# A nanobody against Flavobacteriaceae dihydroorotase

Target, dihydroorotase from Flavobacteriaceae (possibly a single domain): MKTTIFTLLMCCFLSFSNYSQIASDQVKVGDTFTIAKVKMDNYEHIKFPRKNFIIKRGGIATYQNIVNQKVEITSLEEKKDGKIEATIQLKNGKYFFKSHKYIKVNLDEALKEKELI

Starting nanobody (VHH): QVQLQESGGGLVQAGGSLRLSCAASERLSSFNSMGWYRQAPGKEREFVATITNGGDTSYADSVKGRFTISRDNAKNTVYLQMNSLKPEDTAVYYCAALQFRDGRFSRYWGQGTQVTVSS

A model of the two together, with the target as the first chain:
Amino acid sequence: MKTTIFTLLMCCFLSFSNYSQIASDQVKVGDTFTIAKVKMDNYEHIKFPRKNFIIKRGGIATYQNIVNQKVEITSLEEKKDGKIEATIQLKNGKYFFKSHKYIKVNLDEALKEKELI
Amino acid sequence: QVQLQESGGGLVQAGGSLRLSCAASERLSSFNSMGWYRQAPGKEREFVATITNGGDTSYADSVKGRFTISRDNAKNTVYLQMNSLKPEDTAVYYCAALQFRDGRFSRYWGQGTQVTVSS
């Protein structure tokens, strides 16, 4: 019985070795991230509005007050290709660019490319 | 803990067909969607096909018309029928499942099955 118990534990450890392949993408509403600095403020996966929409809403089209800021997921949606789109807001209660409360994010790609950290 | 096991890979000549299977350790209805991804040597893992719990399917442009994703809820198994195979389809194929449980999205992966298409 003791040898059987150790054998079962070793099988459980082998099963656990597969966890990195199984659970690599866990996320929930309320999770927080930080907007990283990217080259030339060219975000591909955080879907910041174009400058003209920011200005038309009375906003300020600068990334200085966005980089390194904490954001919180407010909603999650599965896309057609099985990837997750998130909606984020600033944790400090301010609006992005003073004009937009919520921003959409291709979450899988943004994390992979380190646009969110 | 969710486990996914692929099978059905192998060597096939160009123009041939192969059917991949992915057996899940839970009922398929517990997943929002299941799908197939592939990774060729030196390339990133790419999307191939998905099927939602409601039966809606989506395909990468490179496989539309040649590949069909389907499922058998009684067997807890998702299939990828691959027809008109090309050498460019050579890759490790991974089954994936997306699950919403306890307020959390979790994605699970199988260990992969090799598909090799010879010219």

The site comprises the target's strand residues Gln26 to Lys28, Leu76 to Glu78 and Gly82 to Ile84, their adjoining loops, and the helical residues Asp108 and Lys112. The binder's CDR3 runs along the target like an extra strand, pairing the backbones of its Phe105 and Arg107 with target Val27 and Asp25. CDR1 meets target Glu78, CDR2 rests on the loop bearing Lys80 and Asp81, and framework Glu44 forms a salt bridge with target Lys112.

All structures and binding effects here are computed, not measured, and may be mistaken. Numbering is sequential along each chain and follows no antibody scheme. Each mutant of the binder is made from, and compared with, the current lead, which is initially the starting nanobody.

## CDR2 and the CDR3 strand

With p.Ser58Tyr, predicted binding is essentially unchanged. Serine and tyrosine at this CDR2 position both lie against target Lys80, so the ring finds no new partner. The starting nanobody remains the current lead.

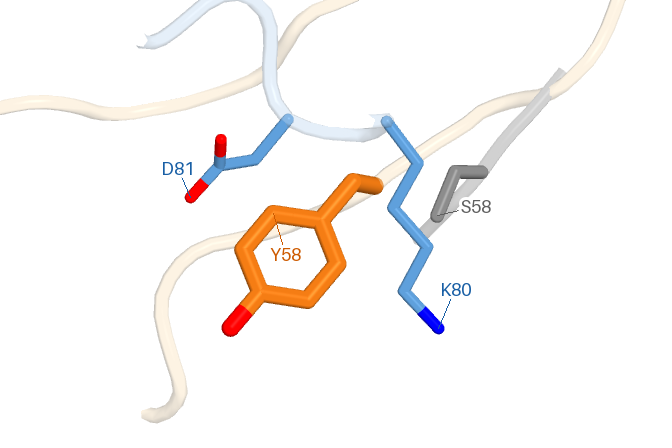
The p.Ser58Tyr change beside target Lys80 and Asp81, with the old side chain gray, the new one orange and target residues blue. Here and below, any dashes link polar atoms that lie close in one sampled model; the text follows the consensus of the predictions, so the two can differ.

The mutant p.Phe105Leu/p.Arg107Glu is predicted to be severely damaging. In the current lead, Phe105 covers the hydrophobic target residues Leu76 and Ile84, while Arg107 forms salt bridges with target Asp25 and Asp108 and a hydrogen bond to the Gly82 backbone. The mutant cannot be placed reliably. The aspartates would plausibly repel glutamate, although loss of the ring may also count.

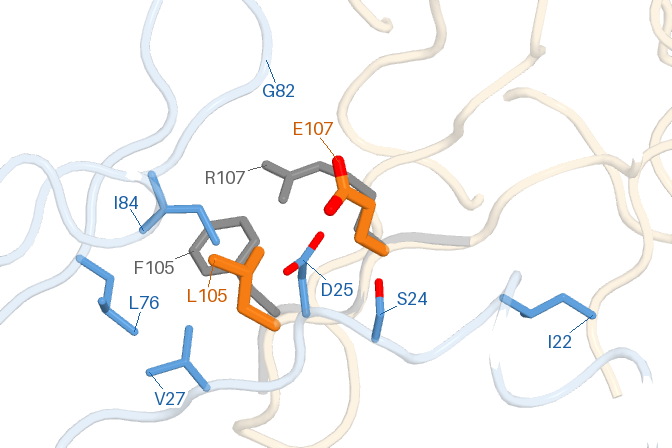
The p.Phe105Leu/p.Arg107Glu mutant laid onto the earlier pose, with target Asp25, Val27, Leu76 and Ile84.

The single change p.Phe105Tyr is predicted to be harmful. It adds only a hydroxyl to the ring that meets target Leu76 and Ile84, yet the binding geometry becomes uncertain. A polar tip may be costly to accommodate among these nonpolar side chains.

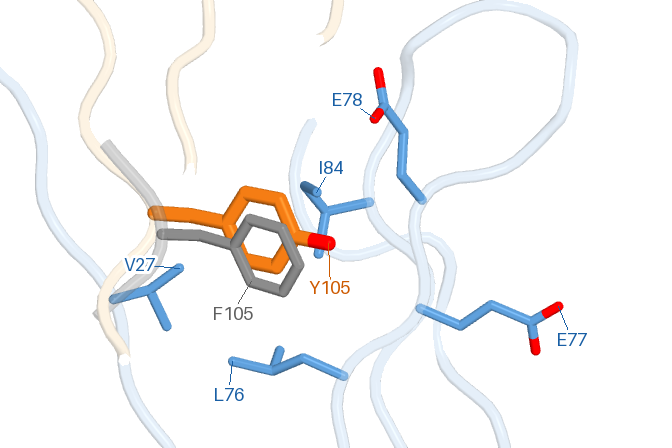
The p.Phe105Tyr change with target Val27, Leu76 and Ile84.

## Around target Glu78 and Val29

The modelled interaction gets stronger with p.Asn32Ser/p.Leu98Asn, which becomes the current lead. In CDR1, Asn32 only grazes target Glu78, whereas Ser32 hydrogen-bonds to it. In CDR3, Leu98 lies against target Glu78 and Ile84, whereas Asn98 stays against Glu78 and hydrogen-bonds to both it and the Gly82 backbone. Hydrogen-bond donors probably suit this carboxylate, but neither change can be credited alone. The binder also shifts: Phe100 reaches target Glu78, Phe105 trades target Leu76 for packing against Asp25 and Val27, and Arg104 leaves target Gln26.

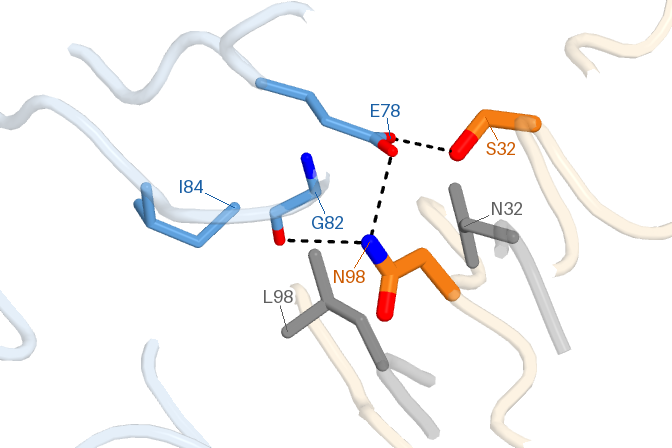
The p.Asn32Ser/p.Leu98Asn changes with target Glu78, Gly82 and Ile84.

For p.Gly103Thr/p.Arg107His, predicted binding is greatly reduced. In the current lead, Gly103 of CDR3 pairs its backbone with target Val29 and Arg107 bridges the target aspartates; the mutant has no dependable pose. Histidine, shorter and mostly uncharged, is probably a poor substitute for arginine, though the threonine's share is unknown.

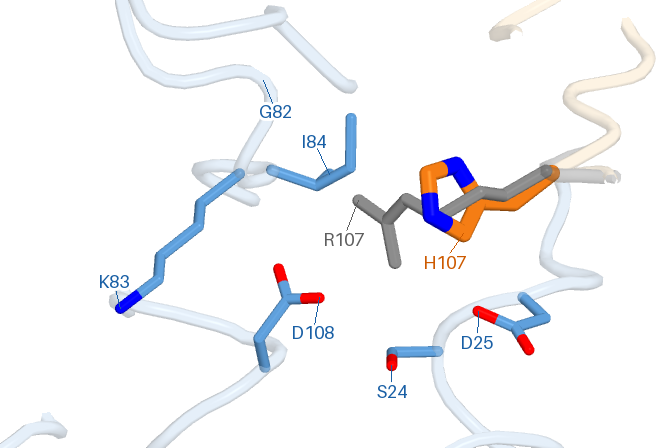
The p.Arg107His change laid onto the earlier pose, with target Asp25, Gly82 and Asp108.

The mutant p.Ser33Ile/p.Asn98Trp is far inferior by the score. Ser33 of CDR1 and Asn98 both hydrogen-bond to target Glu78, and no convincing complex emerges once they are replaced. Bulky, largely nonpolar side chains may crowd the carboxylate while depriving it of partners.

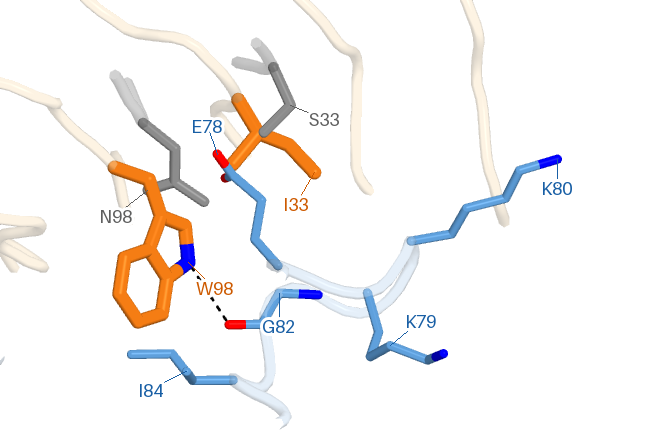
The p.Ser33Ile/p.Asn98Trp changes with target Glu78, Lys80, Gly82 and Ile84.

The single change p.Gly103Asp is predicted to be helpful and joins the current lead. Aspartate keeps the backbone hydrogen bond with target Val29 and adds packing against that residue. The extra contact may explain the gain, as may a stiffer loop, since aspartate allows fewer backbone conformations than glycine.

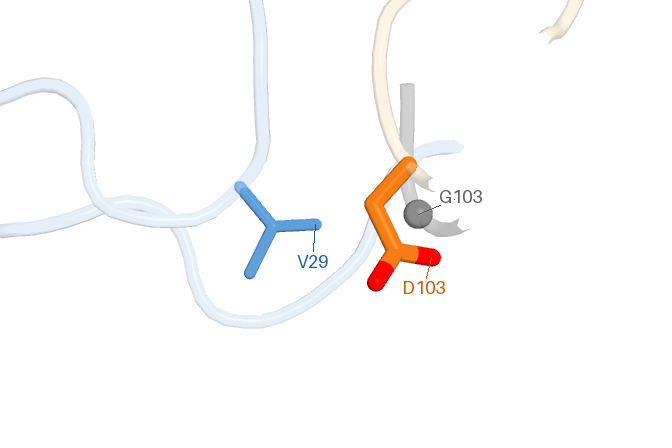
The p.Gly103Asp change beside target Val29.

## Along CDR3 and across to the target's Lys80 loop

With p.Phe100Pro/p.Arg107Lys, the modelled interaction gets much weaker. Phe100 in the current lead lies across target Leu76, Glu78 and Ile84, but the mutant's placement is unresolved. Proline removes the aromatic ring and constrains the backbone, while lysine retains the charge of Arg107 without its broad, hydrogen-bonding guanidinium group. Either could contribute.

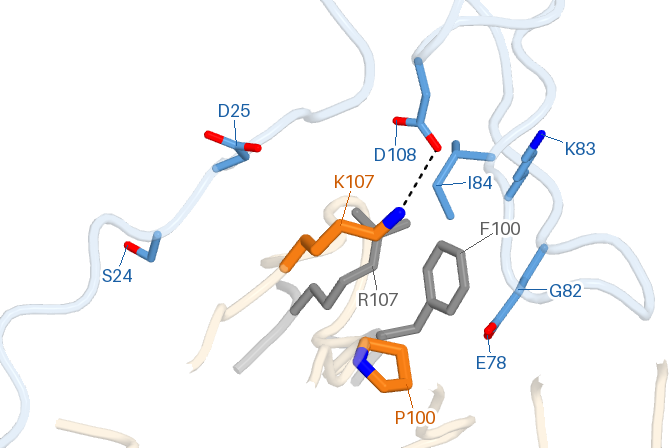
The p.Phe100Pro/p.Arg107Lys changes with target Asp25, Glu78, Ile84 and Asp108.

Predicted binding is reduced by p.Ser32Leu/p.Arg104Ile. Ile104 removes a positive charge from beside target Lys28 and lies against both Gln26 and Lys28. However, Leu32 touches target Glu78 without the serine's hydrogen bond, and Asp103 loses its hold on target Val29. These losses appear to outweigh any relief of charge repulsion.

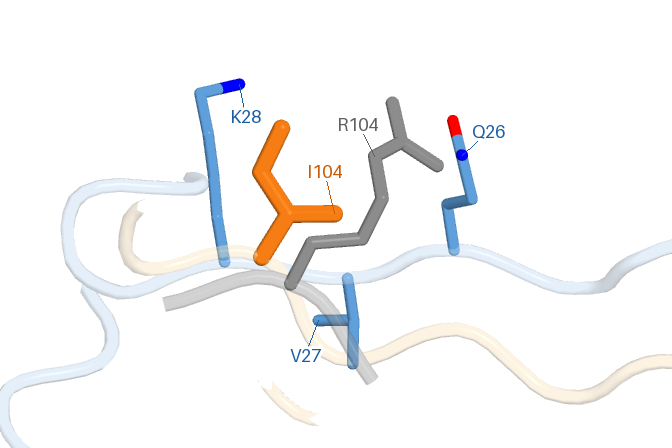
The p.Arg104Ile change with target Gln26, Val27 and Lys28.

The pair p.Ser58Ala/p.Phe105Pro is predicted to be very harmful, and it yields no trustworthy pose. Ser58 merely brushes target Lys80, whereas Phe105 contacts target Val27 and Ile84 and pairs with the Val27 backbone. Proline lacks the amide hydrogen used in strand pairing, making it the likelier cause.

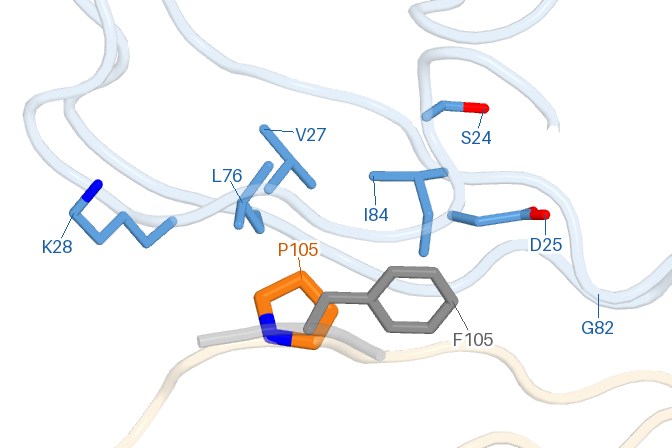
The p.Phe105Pro change laid onto the earlier pose, with target Val27, Leu76 and Ile84.

The mutant p.Ser58Gly/p.Ser106His is inferior by the score. His106 rests on target Gln26 without the hydrogen bond that serine makes. In CDR2, Gly58 has no lasting target contact, and Thr50 loses a hydrogen bond to the target's Lys80 backbone. The cost could arise in either region.

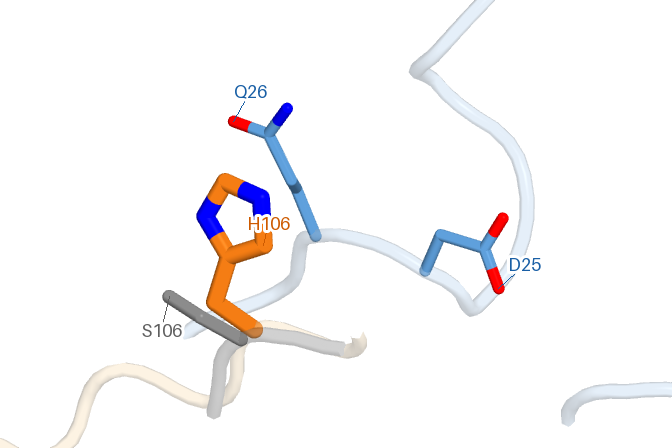
The p.Ser106His change with target Asp25 and Gln26.

Under p.Ser58Gln/p.Arg107Asn, predicted binding is sharply reduced, and the complex cannot be modelled with confidence. Ser58 has little contact to lose, so suspicion falls on Asn107, which is neutral and probably too short to span target Asp25, Gly82 and Asp108 as arginine does.

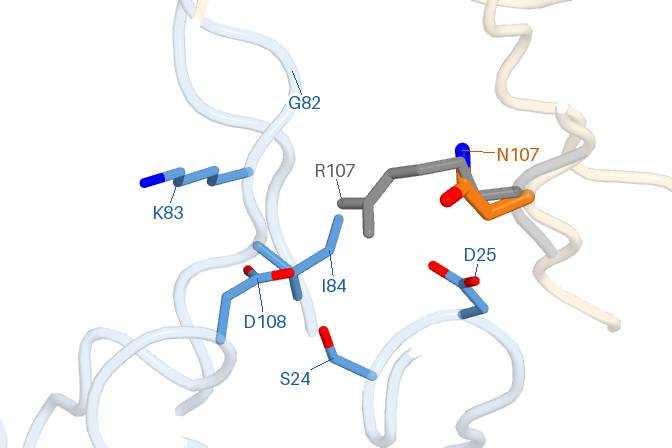
The p.Arg107Asn change laid onto the earlier pose, with target Asp25, Gly82 and Asp108.

The modelled interaction gets weaker with p.Phe100Ile/p.Ser106Thr. Ile100 keeps contact with target Glu78 but exchanges Leu76 and Ile84 for Glu77, and Thr106 touches target Gln26 without hydrogen-bonding to it. Elsewhere, Tyr108 gains contact with target Ser24, Glu44 escapes the like charge of target Glu113, and Arg107 loses its packing against target Asp25. The lost hydrogen bond and packing may outweigh the gains.

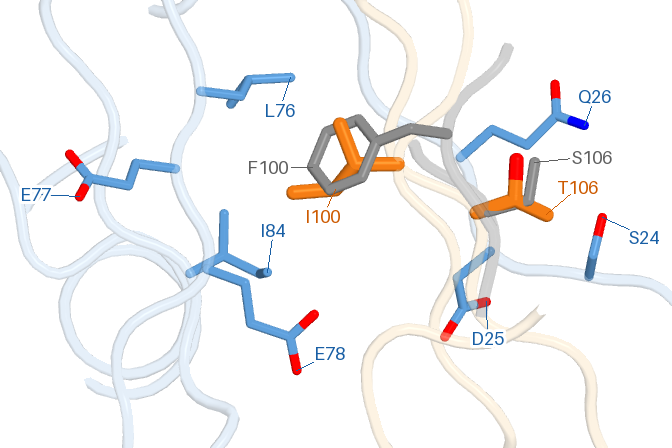
The p.Phe100Ile/p.Ser106Thr changes with target Gln26, Leu76, Glu77, Glu78 and Ile84.

The pair p.Ser58Tyr/p.Phe100Leu is predicted to be advantageous, and both changes enter the current lead. Tyr58 turns a glancing contact into packing against target Lys80 and Asp81, although Thr50 loses its bond to the Lys80 backbone. Leu100 meets target Glu77 and Glu78, just as Ile100 does, so the contacts at position 100 do not explain the opposite outcomes. Retaining Ser106 may matter. Because Tyr58 alone is neutral in the starting nanobody, the gain may come from leucine, from the altered background or from the combination.

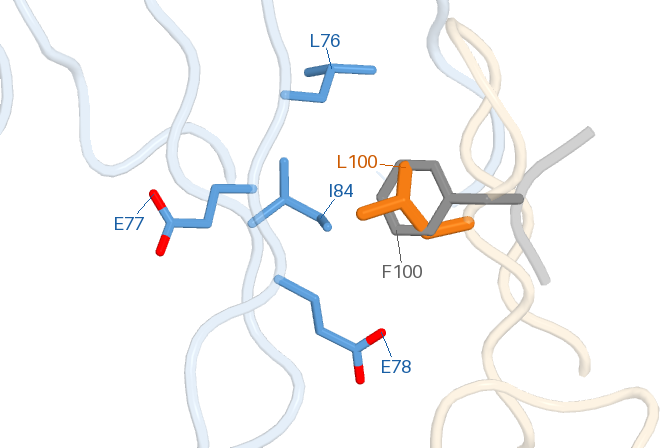
The p.Phe100Leu change with target Leu76, Glu77, Glu78 and Ile84.

## The acidic patch at target Asp25 and Asp108

On its own, p.Arg107Ser is predicted to be severely damaging. Serine only skims target Ala23 and Ser24, giving up the salt bridges, the backbone pairing with Asp25 and the bond to Gly82. Binder Ser106 and Trp109 also lose hydrogen bonds to target Gln26 and Asp25, respectively. Thr50 regains its bond to target Lys80 and Phe105 reaches target Glu78, but these do not compensate. This mutant isolates Arg107 and suggests that it also holds its neighbours in place.

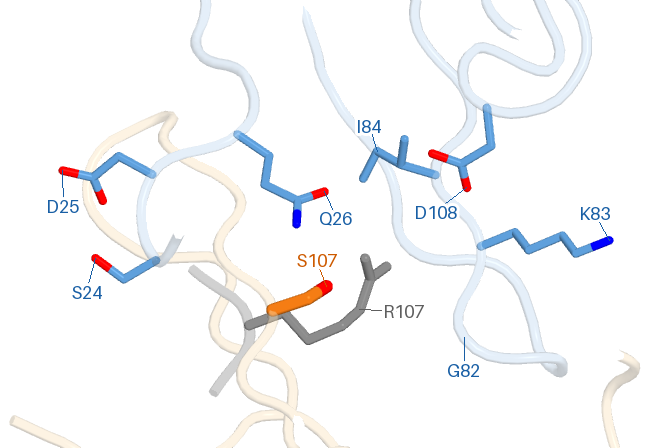
The p.Arg107Ser change with target Ser24, Asp25, Gly82 and Asp108.

By the score, p.Ser33His/p.Arg107Lys is inferior. His33 keeps the hydrogen bond to target Glu78 and adds packing and bonds to the Lys80 and Gly82 backbones. Lys107 preserves backbone pairing and packing with target Asp25, but loses the salt bridges and the Gly82 bond. Binder Phe47 and Leu100 also part from target Asp81 and Glu77, respectively. Positive charge alone seems insufficient at position 107, although the histidine's own effect is unknown.

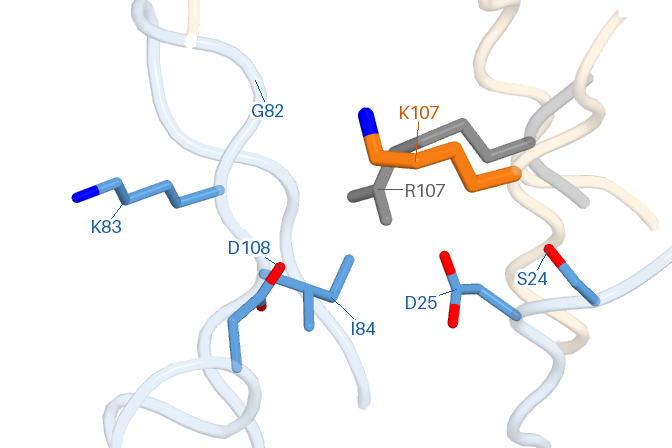
The p.Arg107Lys change with target Asp25, Gly82 and Asp108.

With p.Phe105Tyr/p.Arg107Glu, predicted binding is drastically reduced, and no reliable arrangement is found. In the current lead's geometry, these changes would add a hydroxyl to the ring that contacts target Val27 and Ile84 and put a negative charge beside target Asp25 and Asp108. Both are plausibly unfavorable, as earlier mutants suggest.

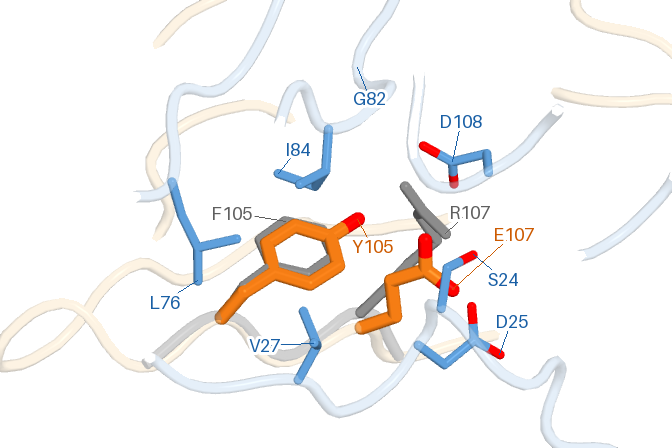
The p.Phe105Tyr/p.Arg107Glu mutant laid onto the earlier pose, with target Asp25, Val27, Ile84 and Asp108.

## The whole interface

The best design carries p.Asn32Ser/p.Ser58Tyr/p.Leu98Asn/p.Phe100Leu/p.Gly103Asp. It is far superior to the starting nanobody by the score, and its interface is predicted with confidence.

Final nanobody: QVQLQESGGGLVQAGGSLRLSCAASERLSSFSSMGWYRQAPGKEREFVATITNGGDTYYADSVKGRFTISRDNAKNTVYLQMNSLKPEDTAVYYCAANQLRDDRFSRYWGQGTQVTVSS

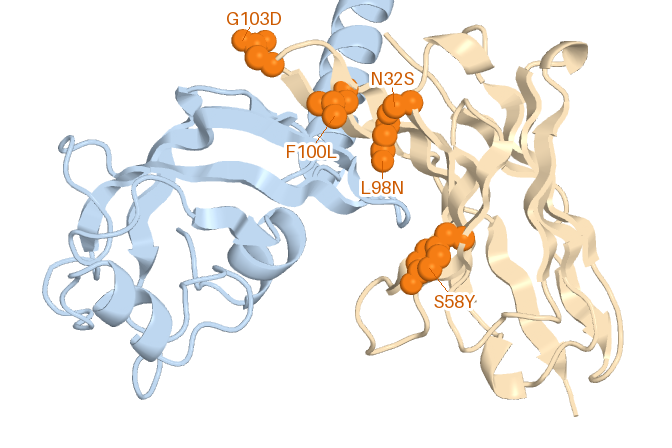
The final complex, with the target pale blue, the binder pale orange and side chains that differ from the start as orange spheres.

The predictions favor a CDR3 that pairs its backbone with target Asp25, Val27 and Val29. Along it, they favor arginine at 107 to engage the target's aspartates, phenylalanine at 105 against target Val27 and Ile84, and aspartate over glycine at 103. Single changes support each of these choices.

On the less direct evidence of paired changes, they favor small hydrogen-bond donors, with Ser32, Ser33 and Asn98 around target Glu78 and Ser106 beside target Gln26. They also favor Tyr58 on the target's Lys80 loop, together with Leu100 against target Glu77 and Glu78.

The predictions argue against replacing binder Arg107, even with lysine, and against adding a hydroxyl to Phe105. More tentatively, they disfavor proline at 100 or 105, larger side chains at 106, and bulky nonpolar replacements for the donors around target Glu78.